Student: The target is a Thermoplasmata peroxidase, possibly just one domain: MIKDYRSVELPERLKAMISYAFELTKTPWEMKEEDVFSLKNTGFSDADILAINLIISYFNFVNRIALGLGVEFTGDEVTGYRY

The starting antibody Fv, numbered sequentially along each chain, is: VH: DVQLQESGPSLVKPSQTLSLTCSVTGDSVTNGNWSWIRKFPGNRLEYMGYVDLDGNIYYNPSLKSRISITRDTSKNQYYLDLNSVTTEDTATYYCANILYGYWGQGTLVTVSA VL: DIVLTQSPATLSVTPGNSVSLSCRASQSVKDFLHWYQQKSHESPRLLIKFADYLVSGIPSRFSGSGSGTDFTLSINSVETEDFGMYFCQQNYGRSLTFGGGTKLEIK

In silico complex, binder last:
Amino acid sequence: MIKDYRSVELPERLKAMISYAFELTKTPWEMKEEDVFSLKNTGFSDADILAINLIISYFNFVNRIALGLGVEFTGDEVTGYRY
Amino acid sequence: DVQLQESGPSLVKPSQTLSLTCSVTGDSVTNGNWSWIRKFPGNRLEYMGYVDLDGNIYYNPSLKSRISITRDTSKNQYYLDLNSVTTEDTATYYCANILYGYWGQGTLVTVSA
Amino acid sequence: DIVLTQSPATLSVTPGNSVSLSCRASQSVKDFLHWYQQKSHESPRLLIKFADYLVSGIPSRFSGSGSGTDFTLSINSVETEDFGMYFCQQNYGRSLTFGGGTKLEIK
């Protein structure tokens, strides 16, 4: 039984993830309980929120290693992304 | 085609428990957040709480000592119990999935001796 | 709780004129601010999501702006069907809250 594949993720969820990512990246010391609830309130599960946090943290980890050591990466070496 | 319908008593005596049912058709109560909201005379809206897709419950702190929200996924329903009601709990009660813009028609509950 | 303060409480307008409704939050809600319309004997109707996203099916005369603590709902060229109550609502914090509402009425 296949659900309607034409369902589209609400743009609110994308906005919530980007807002969360920006805060966690730029001002992690300002993170509050409200930031987690802002994801929950837009319909993310606990598993979704954990995955979102881990992906953001992974990119921050890699970027800080590269910048702190003065190492240049190609997009293929990191996650397929390029600047 | 998503429809929400509130059901329950329209008159409740003070100190009793107000119990309402929201019946959902066209979607599952496990999809997204399912809320209770009430509108007082004078048009003030109050968010009462919700059940999330994982089954976790979140209450308005002002109601936390008196409120219970539950769901039954086999019946595709979720419920509101508000204990120890007073005349100040007289309101129109709505069930809603706010994120998707789904609202029930609302049910007026009067608390009166 | 995050308190949302709407002003003015009542706004009288002649159809065809434009209006702006204000919502101020007691702390930043970032962009997690939404606007509803409620006419007499009807359920609330979502107009604007995330401060400025116009919901599908809502007339383009409605628009939203703001971020953080100060938000505005604008109605360009008010029509007679626009009269009623308008509420802002935030879903940033643990407990969702509504503003006290603005009544839009004919002048």

How does it sit?

Tutor: VL covers helical target residues between E12 and N41, while VH reaches F37, K40, N41 and the adjoining loop. All structures and binding effects here are computed, not measured, and may be mistaken.

Student: VL F50, in CDR-L2, rests against target E12, K15 and T42. Does F50W raise, lower or preserve binding?

Tutor: It preserves predicted binding, so we keep phenylalanine. Tryptophan holds those contacts and adds target A16, apparently to little benefit.

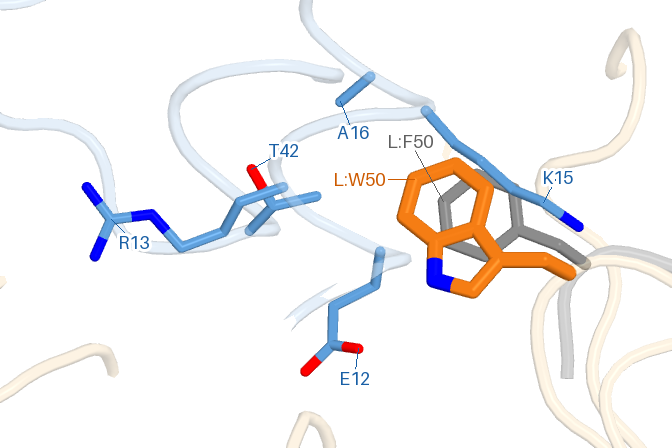
VL F50W near target E12, K15, A16 and T42, with the old side chain gray, the new orange and the target blue. These views use one predicted model apiece and draw its polar contacts as dashes; some don't hold up in repeat predictions, and the text doesn't count them.

Student: VH L53 touches target S45, while VL R94 pairs with E33 and lies against F37. Suppose we introduce L53Y and R94F together?

Tutor: Binding would probably weaken. Tyrosine still touches S45, and phenylalanine meets E33, E34 and F37 without a salt bridge. VL Y92 also loses its backbone bond to target S38. Either mutation could be responsible.

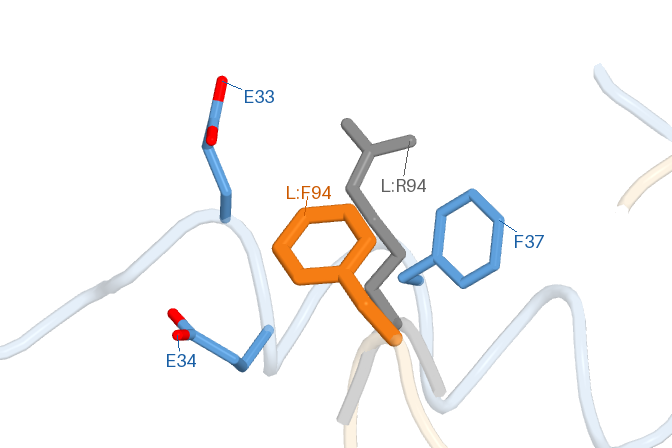
VL R94F with target E33, E34 and F37.

Student: VH G32 has no steady contact, and VL Y53 touches target P11. Does G32N with Y53T weaken or strengthen binding?

Tutor: The pair is predicted to strengthen it and becomes the reference. Asparagine grazes target R6, and threonine makes no lasting contact. VH Y50 now packs against target N41, and VH L53 against G43. The loops may settle better, but neither mutation can be credited alone.

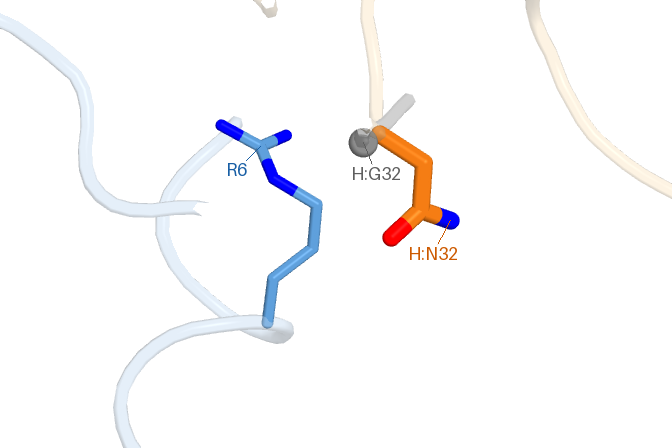
VH G32N with target R6.

Student: VH N33, in CDR-H1, hydrogen-bonds to the backbone of target K40. Does N33E reduce affinity?

Tutor: Yes, predicted affinity falls sharply. Glutamate only brushes K40. A backbone carbonyl needs a hydrogen-bond donor, which asparagine supplies and glutamate likely cannot.

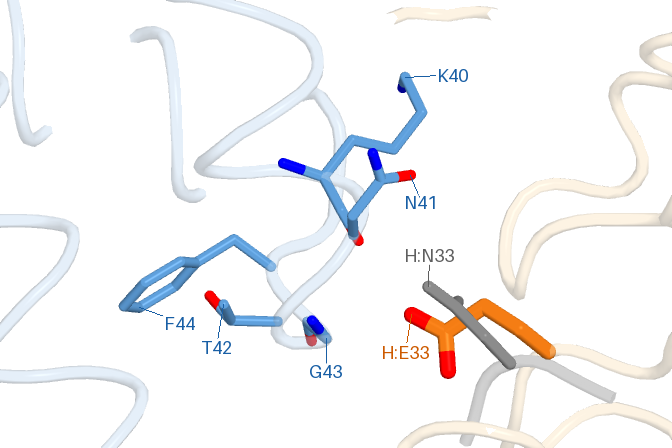
VH N33E beside target K40 through F44.

Student: Does replacing that same backbone-bonding asparagine through VH N33R make the binder stickier?

Tutor: No, it is modelled as less sticky. Arginine bonds to target N41, but the K40 backbone bond disappears and VH Y50 loses hold of N41. With both charges disfavored, a compact neutral donor seems to fit best.

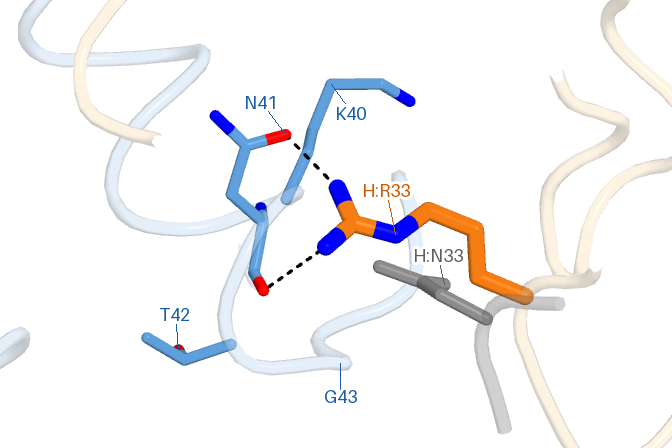
VH N33R beside target K40 through G43.

Student: VL F50 now touches target E12 and K15. Is the F50L mutant worse than the reference?

Tutor: Yes, it is predicted to be worse. Leucine touches both, plus P11, but the backbone bond to K15 goes. Since tryptophan is tolerated, a flat ring may cover these long side chains better.

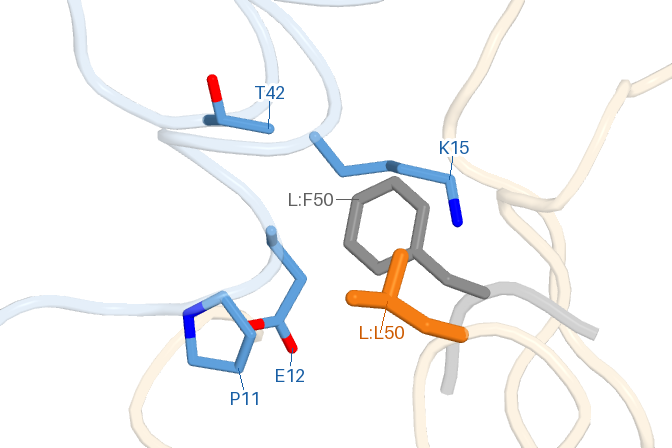
VL F50L with target P11, E12, K15 and T42.

Student: VL Q27, in CDR-L1, skims target K32 and E34. Does Q27Y raise, lower or preserve binding?

Tutor: It preserves computed binding, and glutamine stays. Tyrosine finds no stable contact, suggesting this peripheral position contributes little.

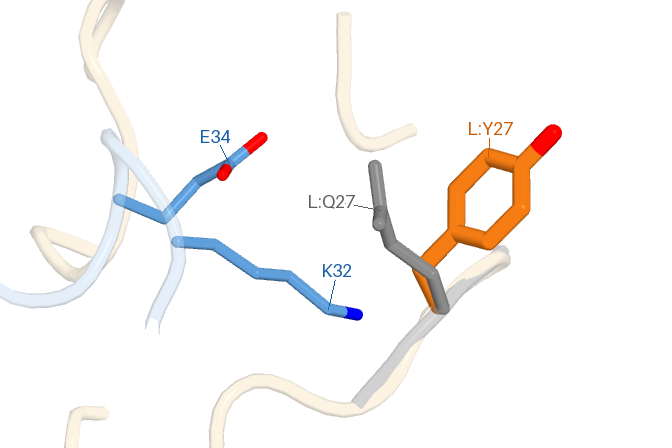
VL Q27Y with target K32 and E34.

Student: VH N31 contacts target R6. VL Y92 lies across E34, D35 and S38, hydrogen-bonding to D35 and S38. Suppose we make N31T and Y92D?

Tutor: Binding would likely weaken greatly. Threonine loses R6, and aspartate retains only a bond to S38. Trading a ring for negative charge beside two acids is the plausible cause, though the mutations aren't separated.

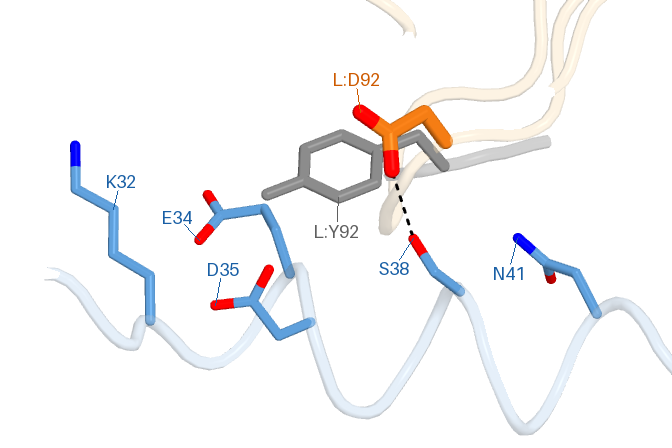
VL Y92D with target K32, E34, D35, S38 and N41.

Student: VL F32, in CDR-L1, nestles against target A16, S19 and S38. Does F32V weaken or strengthen binding?

Tutor: It weakens predicted binding severely. Valine loses all three contacts. These small target residues probably leave a hollow between helices that takes a large side chain to fill.

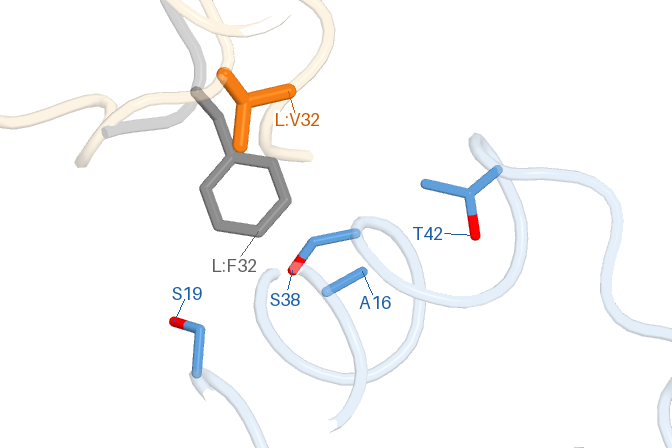
VL F32V with target A16, S19, S38 and T42.

Student: VH Y58 lies against target F37 and K40, bonding to the latter, and VL F50 covers E12 and K15. Does Y58W with F50Y reduce affinity?

Tutor: Yes, modelled affinity decreases. Tryptophan has no steady contact, and the new tyrosine touches E12 and T42 but leaves K15. Both sites lose something, so the blame can't be assigned.

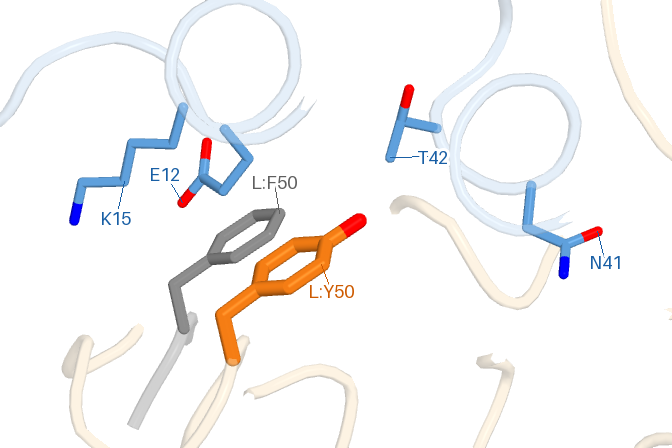
VL F50Y with target E12, K15, N41 and T42.

Student: The backbone of VL G93, in CDR-L3, bonds to target N41. Does G93T make the binder stickier?

Tutor: No, less sticky in the prediction. Threonine keeps the bond and touches target E34, but VH Y50 and VL L96 stop packing against N41. A branched side chain may distort this loop.

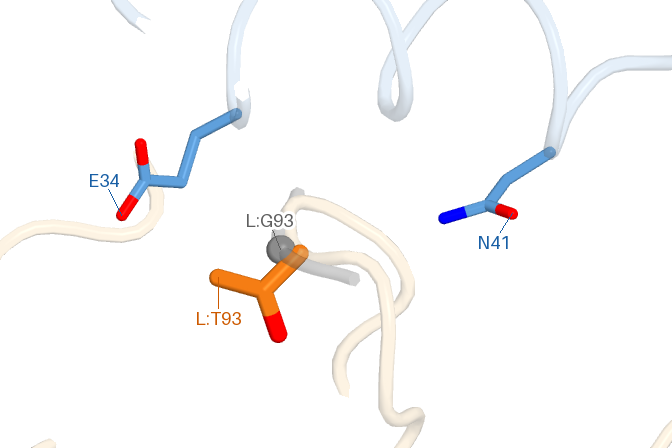
VL G93T with target E34 and N41.

Student: VH Y50, in CDR-H2, touches and hydrogen-bonds to target N41. Is Y50F worse than the reference?

Tutor: No, they are predicted to be comparable, and tyrosine stays. Phenylalanine gives up N41 and leans on target K40. The hydroxyl seems dispensable, perhaps because the new packing compensates.

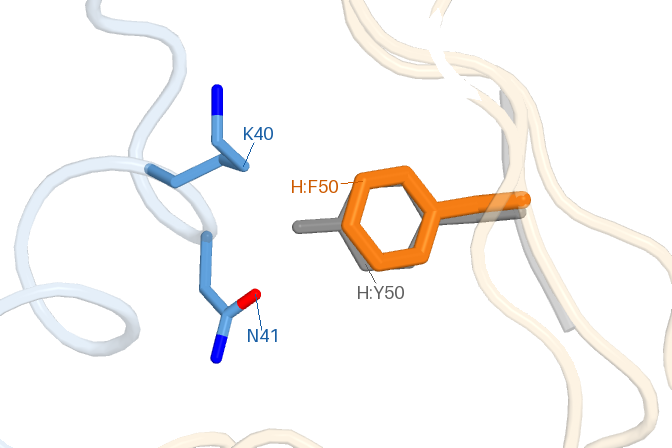
VH Y50F with target K40 and N41.

Student: VL N91, in CDR-L3, presses against target N41 and bonds to it through its backbone. Does N91S raise, lower or preserve binding?

Tutor: It raises predicted binding, giving a new reference. Serine keeps the backbone bond without the packing, and VL T53 gains a bond to target K15. A shorter side chain may relieve crowding.

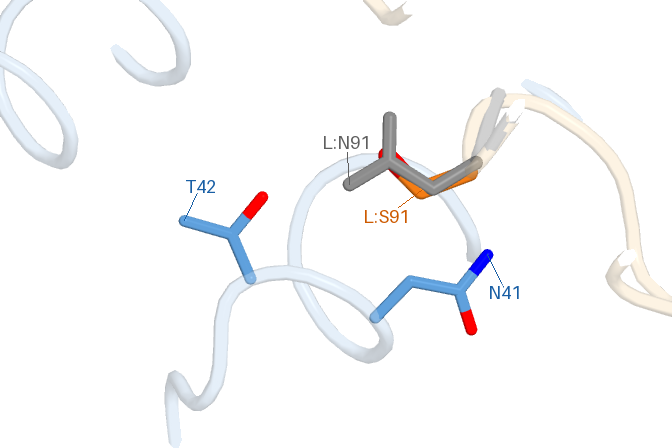
VL N91S with target N41 and T42.

Student: VH N31 now only grazes target R6, and VL S91 has that backbone bond. Suppose we introduce N31S and S91T?

Tutor: Probably little change, so the reference stands. VH loses the faint R6 contact, while threonine keeps the N41 bond. That fits VL 91 needing mainly its backbone and a short side chain.

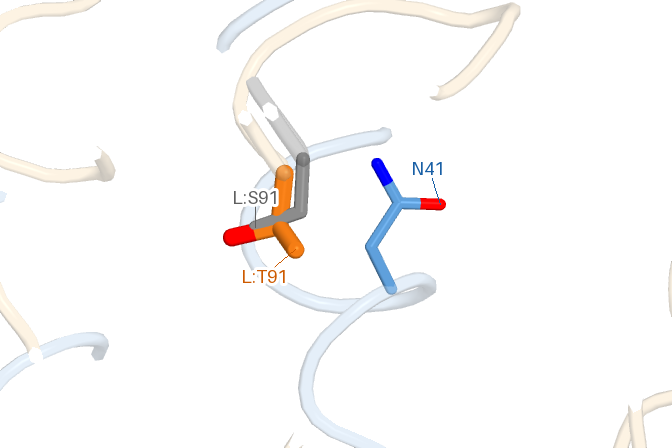
VL S91T with target N41.

Student: VH L53, in CDR-H2, touches target G43 and S45. Does L53V weaken or strengthen binding?

Tutor: It strengthens computed binding and joins the reference. Valine touches only S45, while VH N33 gains a bond to the backbone of target N41. Less bulk may let VH seat better against the loop. VH D52 also regains a salt bridge to target K40, but so do several weaker mutants, so that explains little.

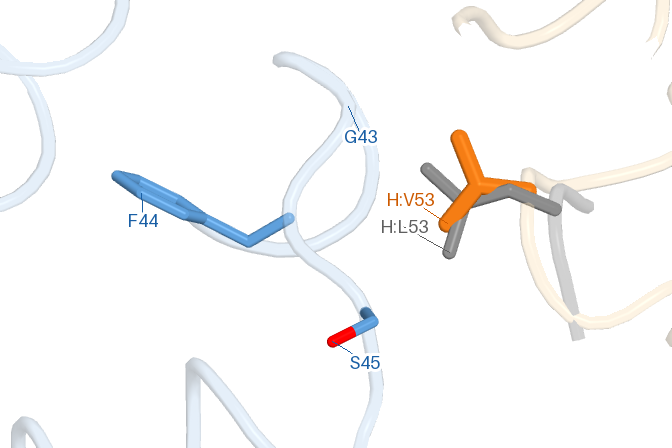
VH L53V with target G43, F44 and S45.

Student: VL R94, in CDR-L3, still pairs with target E33 and touches F37. Does R94E reduce affinity?

Tutor: No, predicted affinity seems steady, and arginine stays. Glutamate keeps the F37 contact despite facing a like charge, and VL Q27 gains a bond to target E34. The salt bridge apparently matters little, so its loss is a doubtful explanation for the L53Y and R94F result.

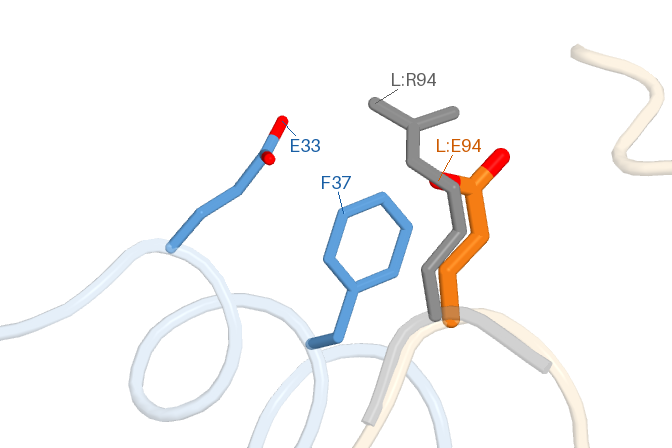
VL R94E with target E33 and F37.

Student: Which design comes out best?

Tutor: The one with VH G32N and L53V plus VL Y53T and N91S. It has a confidently modelled interface and is predicted to bind far better than the start: VH: DVQLQESGPSLVKPSQTLSLTCSVTGDSVTNNNWSWIRKFPGNRLEYMGYVDVDGNIYYNPSLKSRISITRDTSKNQYYLDLNSVTTEDTATYYCANILYGYWGQGTLVTVSA VL: DIVLTQSPATLSVTPGNSVSLSCRASQSVKDFLHWYQQKSHESPRLLIKFADTLVSGIPSRFSGSGSGTDFTLSINSVETEDFGMYFCQQSYGRSLTFGGGTKLEIK

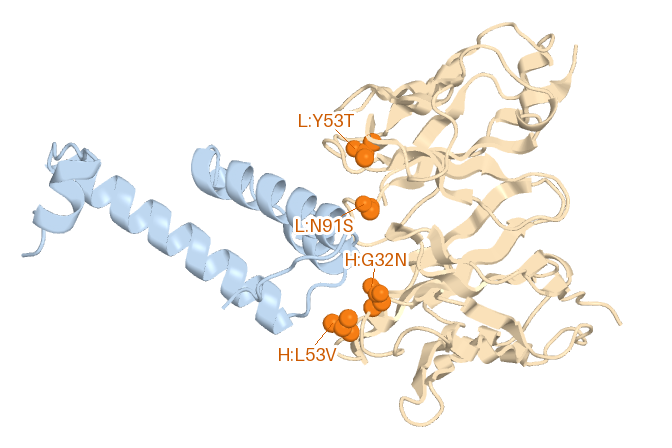
The final complex, with the target pale blue, the binder pale orange and the changed side chains as orange spheres.

Student: So what does this target want?

Tutor: The predictions favor rings against its helices: VL F32 over A16, S19 and S38, phenylalanine or tryptophan at VL 50 over E12 and K15, and probably VL Y92 over E34 and D35 and VH Y58 against F37.

Around target K40, N41 and the following loop, they favor compact residues: asparagine at VH 33, valine at VH 53, serine or threonine at VL 91, and glycine at VL 93. VL 27, the charge at VL 94 and the VH Y50 hydroxyl look negotiable.

They argue against charge at VH 33, aliphatic replacements for the rings at VL 32 and 50, bulk at VL 93, and probably an acid at VL 92.